# Swapping residues in a nanobody against GldH

The starting design was a 116-residue nanobody, modelled with all three CDRs against a patch of strands and a connecting loop on the gliding motility lipoprotein GldH from Cytophagales. All structures and outcomes here were computed by a model, so they are plausible but untested by experiment.

Target sequence: MNNKQKLVKFLKKSLTISSMLVLSVWVLSCDSNAIFKSYEDLKETNWYVKNIPSFTFEVKDETVPYNIYLLIRNASQYPYNNLYVTRYIYGPDGKQISNRLEEVTLFDPKTGKPLGEGLGDIWDHKVLSTRNYMFPKKGKYTIKLKQYMRQDPLPYVMSVGVSVEKPLPPKQ

Starting nanobody: QLQLVESGGGLVQAGGSMRLSCAASGSIIGYTMGWHRQAPGKQRELVAAILGGVITYDDSVKGRFTISRDNTKNTVYLQMNSLKVEDTAVYYCARREPFGSGKVYWGQGTQVTVSS

Structure prediction before any mutation:
């Protein structure tokens, strides 16, 4: 396969705008708004109370708001419909500036259907934690996540994480 | 751009065995990898999926098919034993993007034909 044949495929992409409308301008999609996105895999899919995943990121522009999301991956065997998580935020000076107990709904309590996006028995959840959060100053912040289900270890939680994103413009 | 390339398909007698391979052009670590199949006139359906130690099989293949992976080769396998005529389909490899887009990357597919 030579470069001309690859170029022909590339030119045809203008006819298939769908999945590939994004080759040249793709970088401008919605996910480009994240200043940080990371998650930690939990050993043997168990979340111990003593295991408090920690995520450090830099805020370069404290004059704009951010949306903070929790990222949760669970297996279908997870035994509850919900997941209580305490979310901590530490500022650049190392002091705690936020401590919130949050409830994430993983399965519809009426139907039992998973609410995440999945393939097989593996479900990803991106859950809004805080809308339009204003960081008080520039610098490195740390978000920590601690499970609060009072089962230790909490089984079938595969990954936990954080995404920090600039808000998208209002629709239209 | 990620590419998924299936191989190992072909013709096999009922009761026989066949192993499919899916080579990824990038890492498979941390991604849900899966095999799907599409029989003539039917919808594409999940056969098996794997992420870490979590494995799922469709009921119709449990005990006969085994999904596995080799992270160092970025390759996912489907070992198919005790094949039945009903297993005849095009088999597709899939990789699901974690958190966010929900996008699934598909391979080109490989034909498996089980003769009686």
């Amino acid at each position: 396969m030579n470069n001309k044949q690859k170029l022909v495929k590339f030119l045809k992409k203008s006819l298939t705008i769908s999945s590939m409308l994004v080759l040249s301008v793709w970088v401008l999609s919605c996910d480009s708004n994240a200043i940080f996105k990371s998650y930690e895999d939990l050993k043997e899919t168990n979340w111990y109370v003593k295991n408090i995943p920690s995520f450090t990121f830099e805020v370069k522009d404290e004059t704009v708001p951010y949306n903070i999301y929790l990222l949760i991956r669970n297996a279908s065997q997870y035994p509850y419909n919900n997941l209580y998580v305490t979310r901590y935020i530490y500022g650049p000076d190392g002091k705690q500036i936020s401590n919130r107990l949050e409830e994430v709904t993983l399965f519809d309590p009426k139907t039992g259907k998973p609410l995440g996006e999945g393939l097989g028995d593996i479900w990803d959840h991106k859950v809004l934690s805080t809308r339009n959060y204003m960081f008080p100053k520039k610098g490195k912040y740390t978000i920590k996540l601690k499970q609060y289900m009072r089962q230790d270890p909490l089984p079938y939680v595969m990954s936990v994480g954080v995404s920090v994103e600039k808000p998208l413009p209002p629709k239209q | 751009q990620l590419q998924l390339v299936e191989s190992g398909g072909g013709l096999v007698q009922a009761g026989g065995s066949m192993r499919l391979s899916c080579a990824a052009s990038g890492s498979i670590i941390g991604y849900t990898m899966g095999w799907h199949r599409q029989a003539p006139g039917k919808q594409r359906e999940l056969v098996a999926a794997i992420l870490g130690g979590v494995i799922t099989y469709d009921d119709s293949v449990k005990g006969r098919f085994t999904i596995s992976r080799d992270n160092t080769k970025n390759t996912v396998y489907l070992q198919m034993n005790s094949l039945k005529v009903e297993d005849t389909a095009v088999y597709y490899c899939a990789r699901r993007e974690p958190f966010g887009s929900g996008k699934v990357y598909w391979g080109q597919g490989t034909q498996v034909t089980v003769s009686s």

Numbering runs sequentially along each chain, without an antibody scheme. The binder's T32, H36, A49 and R96 gathered around target L119, while its L51 and V54 lay against target I122 and M158. Binder T56 hydrogen-bonded to target D121, and binder F99 rested on a surface including target Y39, L71 and R73.

Each variant was made from, and compared with, the best design so far, called the reference.

## T32->P

Binder T32, in CDR1, touched target L119 and I122. Proline was predicted to strengthen binding greatly, and this variant became the reference.

P32 kept those contacts and added target R73. The pose shifted, bringing binder V54 against target D121. The compact, nonpolar ring probably suited the target's leucine and isoleucine, and may also have stiffened CDR1.

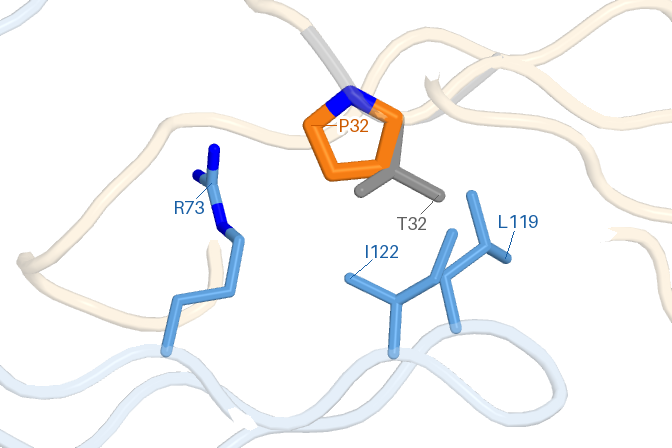
T32->P near target R73, L119 and I122, with the old binder laid onto the new pose (old side chain gray, new orange, target residues blue). Throughout, dashed lines are the polar contacts of just the one model drawn; the text counts only contacts that most of the models share.

## P32->M

Methionine replaced the binder proline lying against target R73, L119 and I122. The calculation strongly disfavored the swap.

M32 lost target R73, and the binder moved. Although contacts formed elsewhere, binder V54 left target A75 and D121, and binder T56 lost its hydrogen bond to the D121 backbone. The longer chain may have pushed CDR2 out of place.

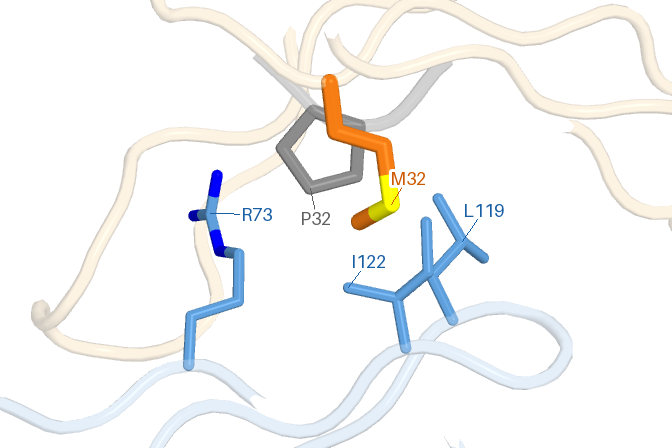
P32->M with target R73, L119 and I122.

## R96->K

In the reference, R96 of binder CDR3 touched target G118 and L119, hydrogen-bonded to the E117 backbone and formed a salt bridge with D124. Lysine was favored by the calculation and carried forward.

In a shifted pose, K96 kept the salt bridge and lay along target E117, G118 and L119, without the backbone hydrogen bond. Its slimmer tip may have fitted more easily than arginine's broad guanidinium group.

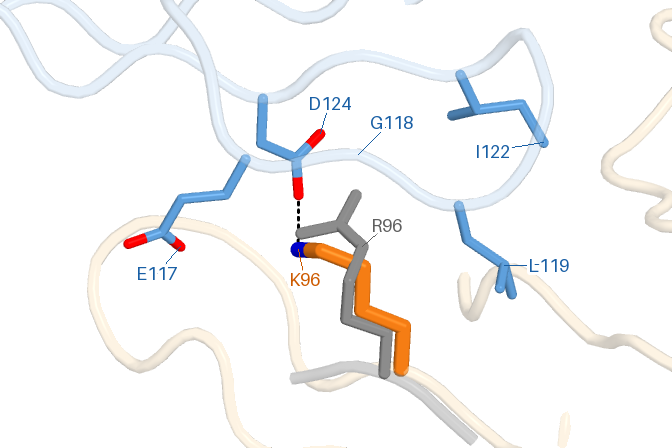
R96->K with target E117, G118, L119, I122 and D124.

## M33->T

Binder M33, in CDR1, only grazed target L119. Swapping it for threonine left predicted binding about the same, so methionine stayed.

T33 was similarly peripheral, which suggested that the interface did not need a long side chain here.

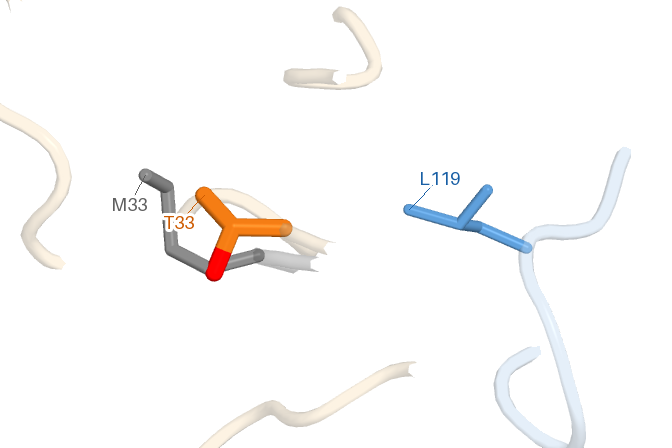
M33->T beside target L119.

## T56->S

T56, in binder CDR2, sat against target G120 and D121 and hydrogen-bonded to both the backbone and side chain of D121. The calculation had no clear preference for serine, and threonine was retained.

S56 kept the packing and the backbone bond but lost the side-chain bond. That bond and threonine's methyl group apparently contributed little.

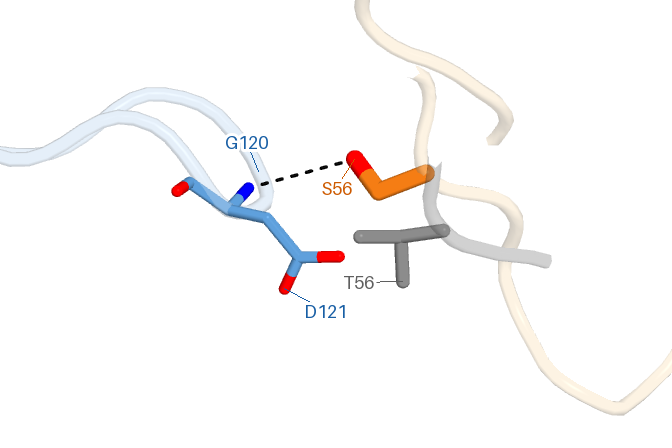
T56->S with target G120 and D121.

## K96->V

Binder K96 lay along target E117, G118 and L119 and paired with the charge of D124. With valine, predicted binding was essentially unchanged, and the reference kept lysine.

V96 touched only target L119. Binder P32 also lost that leucine, and binder G102 lost its backbone hydrogen bond to target E117. The salt bridge therefore seemed dispensable, and lysine's earlier advantage may have come from removing arginine's bulk.

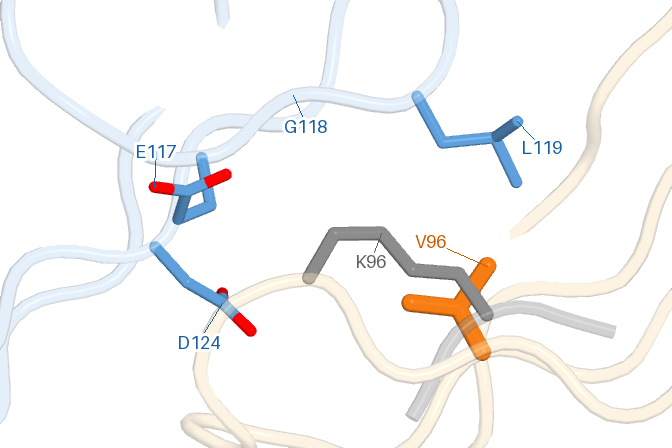
K96->V with target E117, G118, L119 and D124.

## M33->L

Leucine took the place of binder M33, at the fringe of target L119. This swap was predicted to weaken binding sharply.

L33 also barely reached the target, so the contacts did not explain the result. Since threonine was tolerated, leucine's particular shape may have disturbed packing within the nanobody.

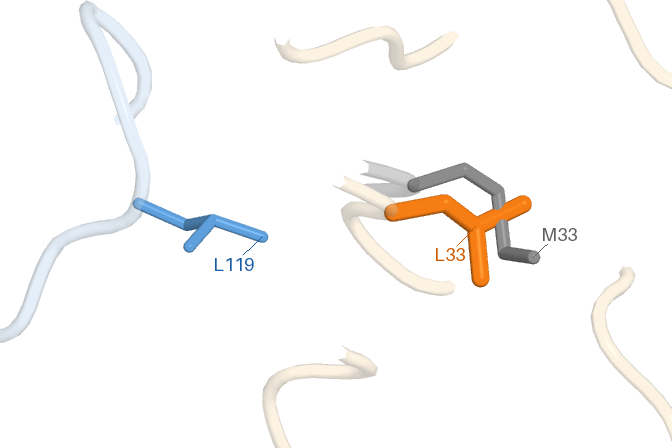
M33->L beside target L119.

## P98->I

Binder P98, in CDR3, rested on target Y39. Isoleucine was heavily disfavored by the calculation.

I98 still touched target Y39, but the hydrogen bond from the binder's G102 backbone to target E117 disappeared. Proline restricts the backbone and probably held CDR3 in a shape that isoleucine could not maintain.

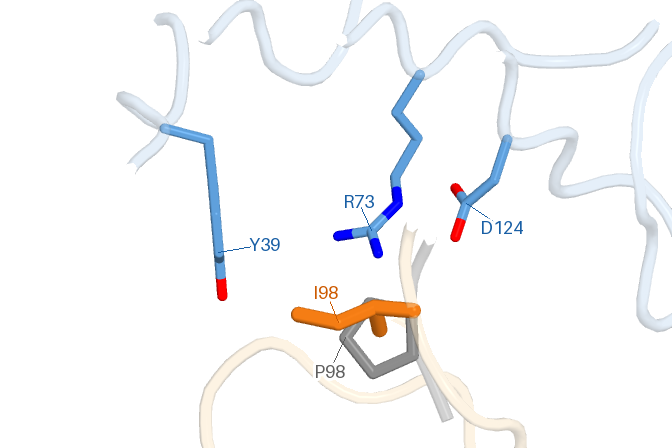
P98->I with target Y39, R73 and D124.

## F99->I

F99, in binder CDR3, contacted target Y39, L71, I72, R73 and D124, while its backbone hydrogen-bonded to target K37 and D124. Isoleucine was predicted to weaken binding greatly.

The model could not place this variant reliably, so no new contacts could be read. A smaller, branched side chain probably failed to cover the surface occupied by the flat aromatic ring.

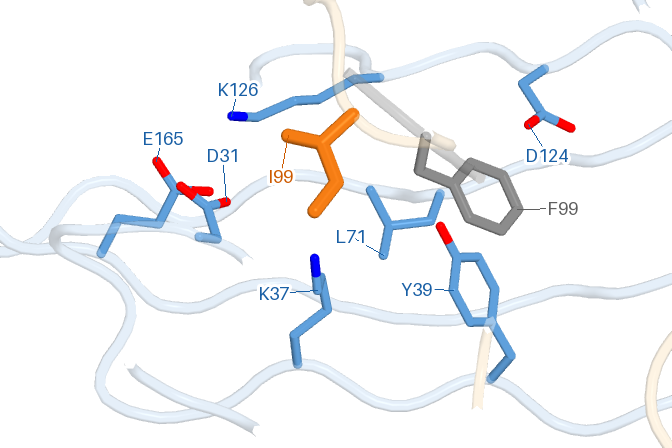
F99->I with target residues including K37, Y39, L71 and D124.

## P32->L

Binder P32, seated against target R73, L119 and I122, was swapped for leucine. The calculation disfavored this by a wide margin.

No dependable pose emerged. As with methionine, nonpolar character alone seemed unable to replace proline's compactness and rigidity.

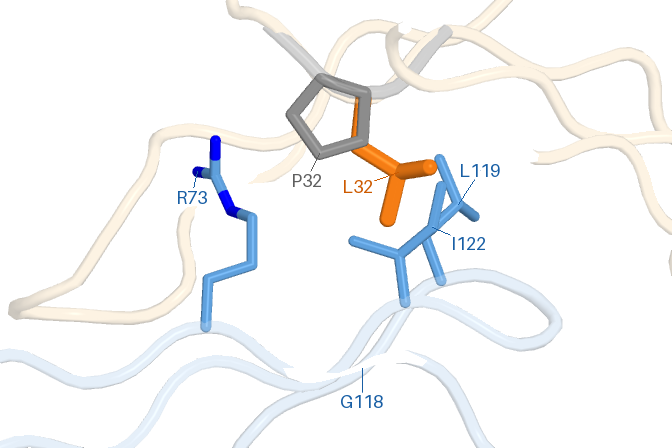
P32->L laid onto the earlier design's pose, with target R73, G118, L119 and I122.

## V104->R

Binder V104, in CDR3, had no consistent contact with the target. Arginine was predicted to strengthen binding, and it joined P32 and K96 in the new reference.

R104 hydrogen-bonded to the backbone of target G118. The likely benefit was reach, since arginine could offer a donor to a backbone carbonyl where short, nonpolar valine offered none.

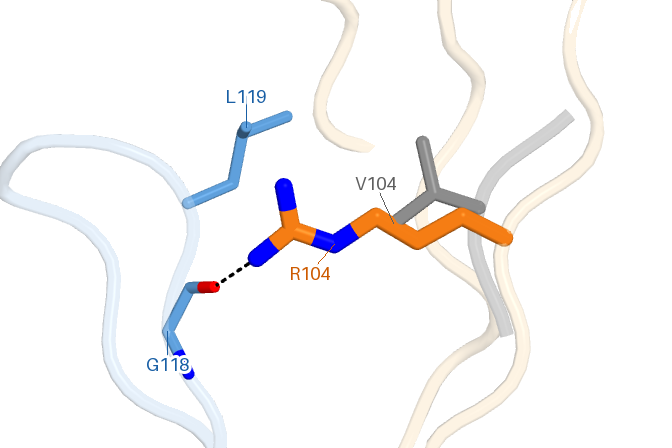
V104->R with target G118 and L119.

## P32->E

Glutamate replaced binder P32 at its contact with target R73, L119 and I122. Predicted binding became much weaker.

E32 touched only target L119 and made no salt bridge with R73. The pose shifted, separating binder L51 from target M158 and binder V54 from target A75 and D121. A longer side chain again appeared to unseat CDR2, and a charge beside nonpolar residues may have added to the cost.

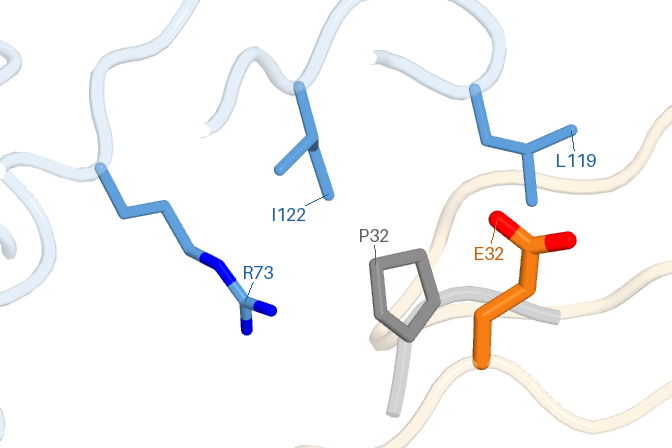
P32->E with target R73, L119 and I122.

## A49->G

Binder A49, in CDR2, lay against target L119. Glycine was strongly disfavored by the calculation.

The variant's placement was too uncertain to assign contacts. Removing the methyl group may have left a gap beside the target leucine, loosened the binder backbone, or both.

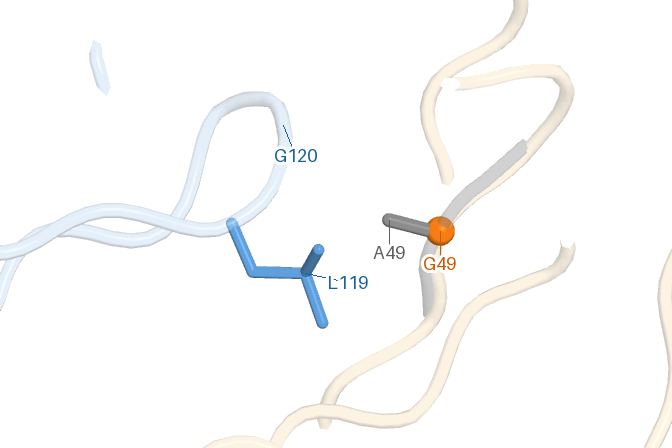
A49->G laid onto the earlier design's pose, with target L119 and G120.

## P32->Q

This variant put glutamine in place of binder P32, the neighbor of target R73, L119 and I122. It was predicted to weaken binding substantially.

Q32 touched target L119 and hydrogen-bonded to its backbone, but lost R73 and I122. Binder L46 gained target L119, whereas binder V54 left target A75 and D121, and binder T56 lost its bond to the D121 side chain. Because glutamine is neutral, size and flexibility seemed a better explanation than charge for the losses at this position.

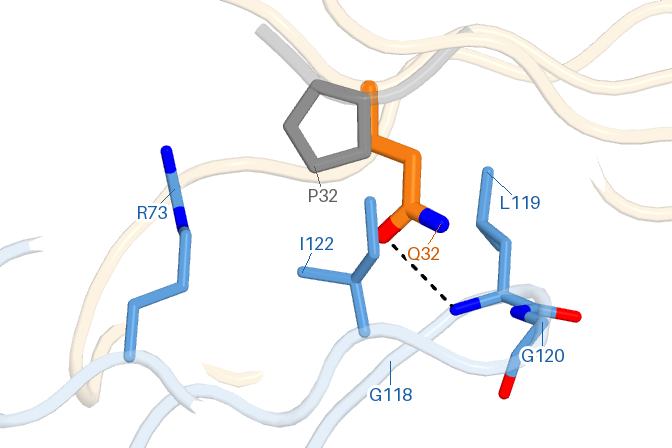
P32->Q with target R73, G118, L119, G120 and I122.

## G100->D

G100, in binder CDR3, hydrogen-bonded through its backbone to target E117. Aspartate made no appreciable difference to predicted binding, so glycine remained.

D100 lost that bond and only brushed target K37, while binder F99 gained contact with target H125. These small changes may have offset each other.

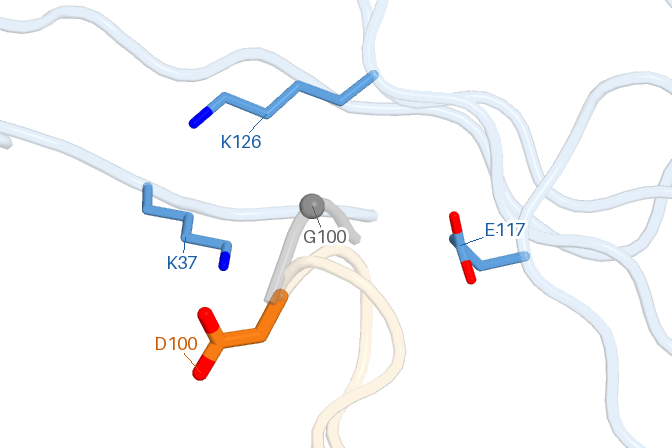
G100->D with target K37, E117 and K126.

## The resulting design

The best design combined T32->P + R96->K + V104->R. It was strongly favored over the start, and its interface was modelled with confidence.

Final nanobody: QLQLVESGGGLVQAGGSMRLSCAASGSIIGYPMGWHRQAPGKQRELVAAILGGVITYDDSVKGRFTISRDNTKNTVYLQMNSLKVEDTAVYYCARKEPFGSGKRYWGQGTQVTVSS

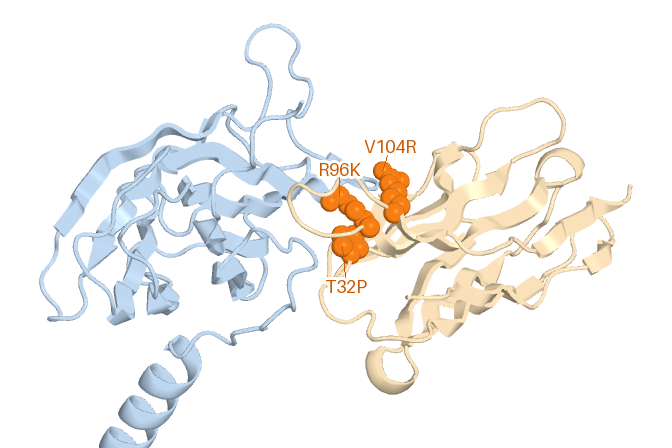
The whole final complex, with the target pale blue, the binder pale orange and side chains that differ from the start as orange spheres.

## What GldH wants from a binder

The predictions favored compact, nonpolar packing around target L119 and I122, with proline at binder position 32 and alanine at 49. Binder L51 and V54 extended this surface toward target M158, though neither was varied. At binder position 56, either threonine or serine supplied a small hydroxyl-bearing partner for target D121.

In CDR3, the calculation preferred rigid proline at 98, aromatic phenylalanine at 99 and arginine at 104, long enough to reach the target backbone. Binder position 96 did better with lysine than arginine, but valine served about equally well, so charge appeared optional there.

The predictions argued against longer side chains at binder position 32, whether nonpolar, polar or charged, and against leucine at 33, glycine at 49 and isoleucine at 98 or 99. An added hydrogen bond was favored where it left the existing packing intact, but did not make up for losing that packing.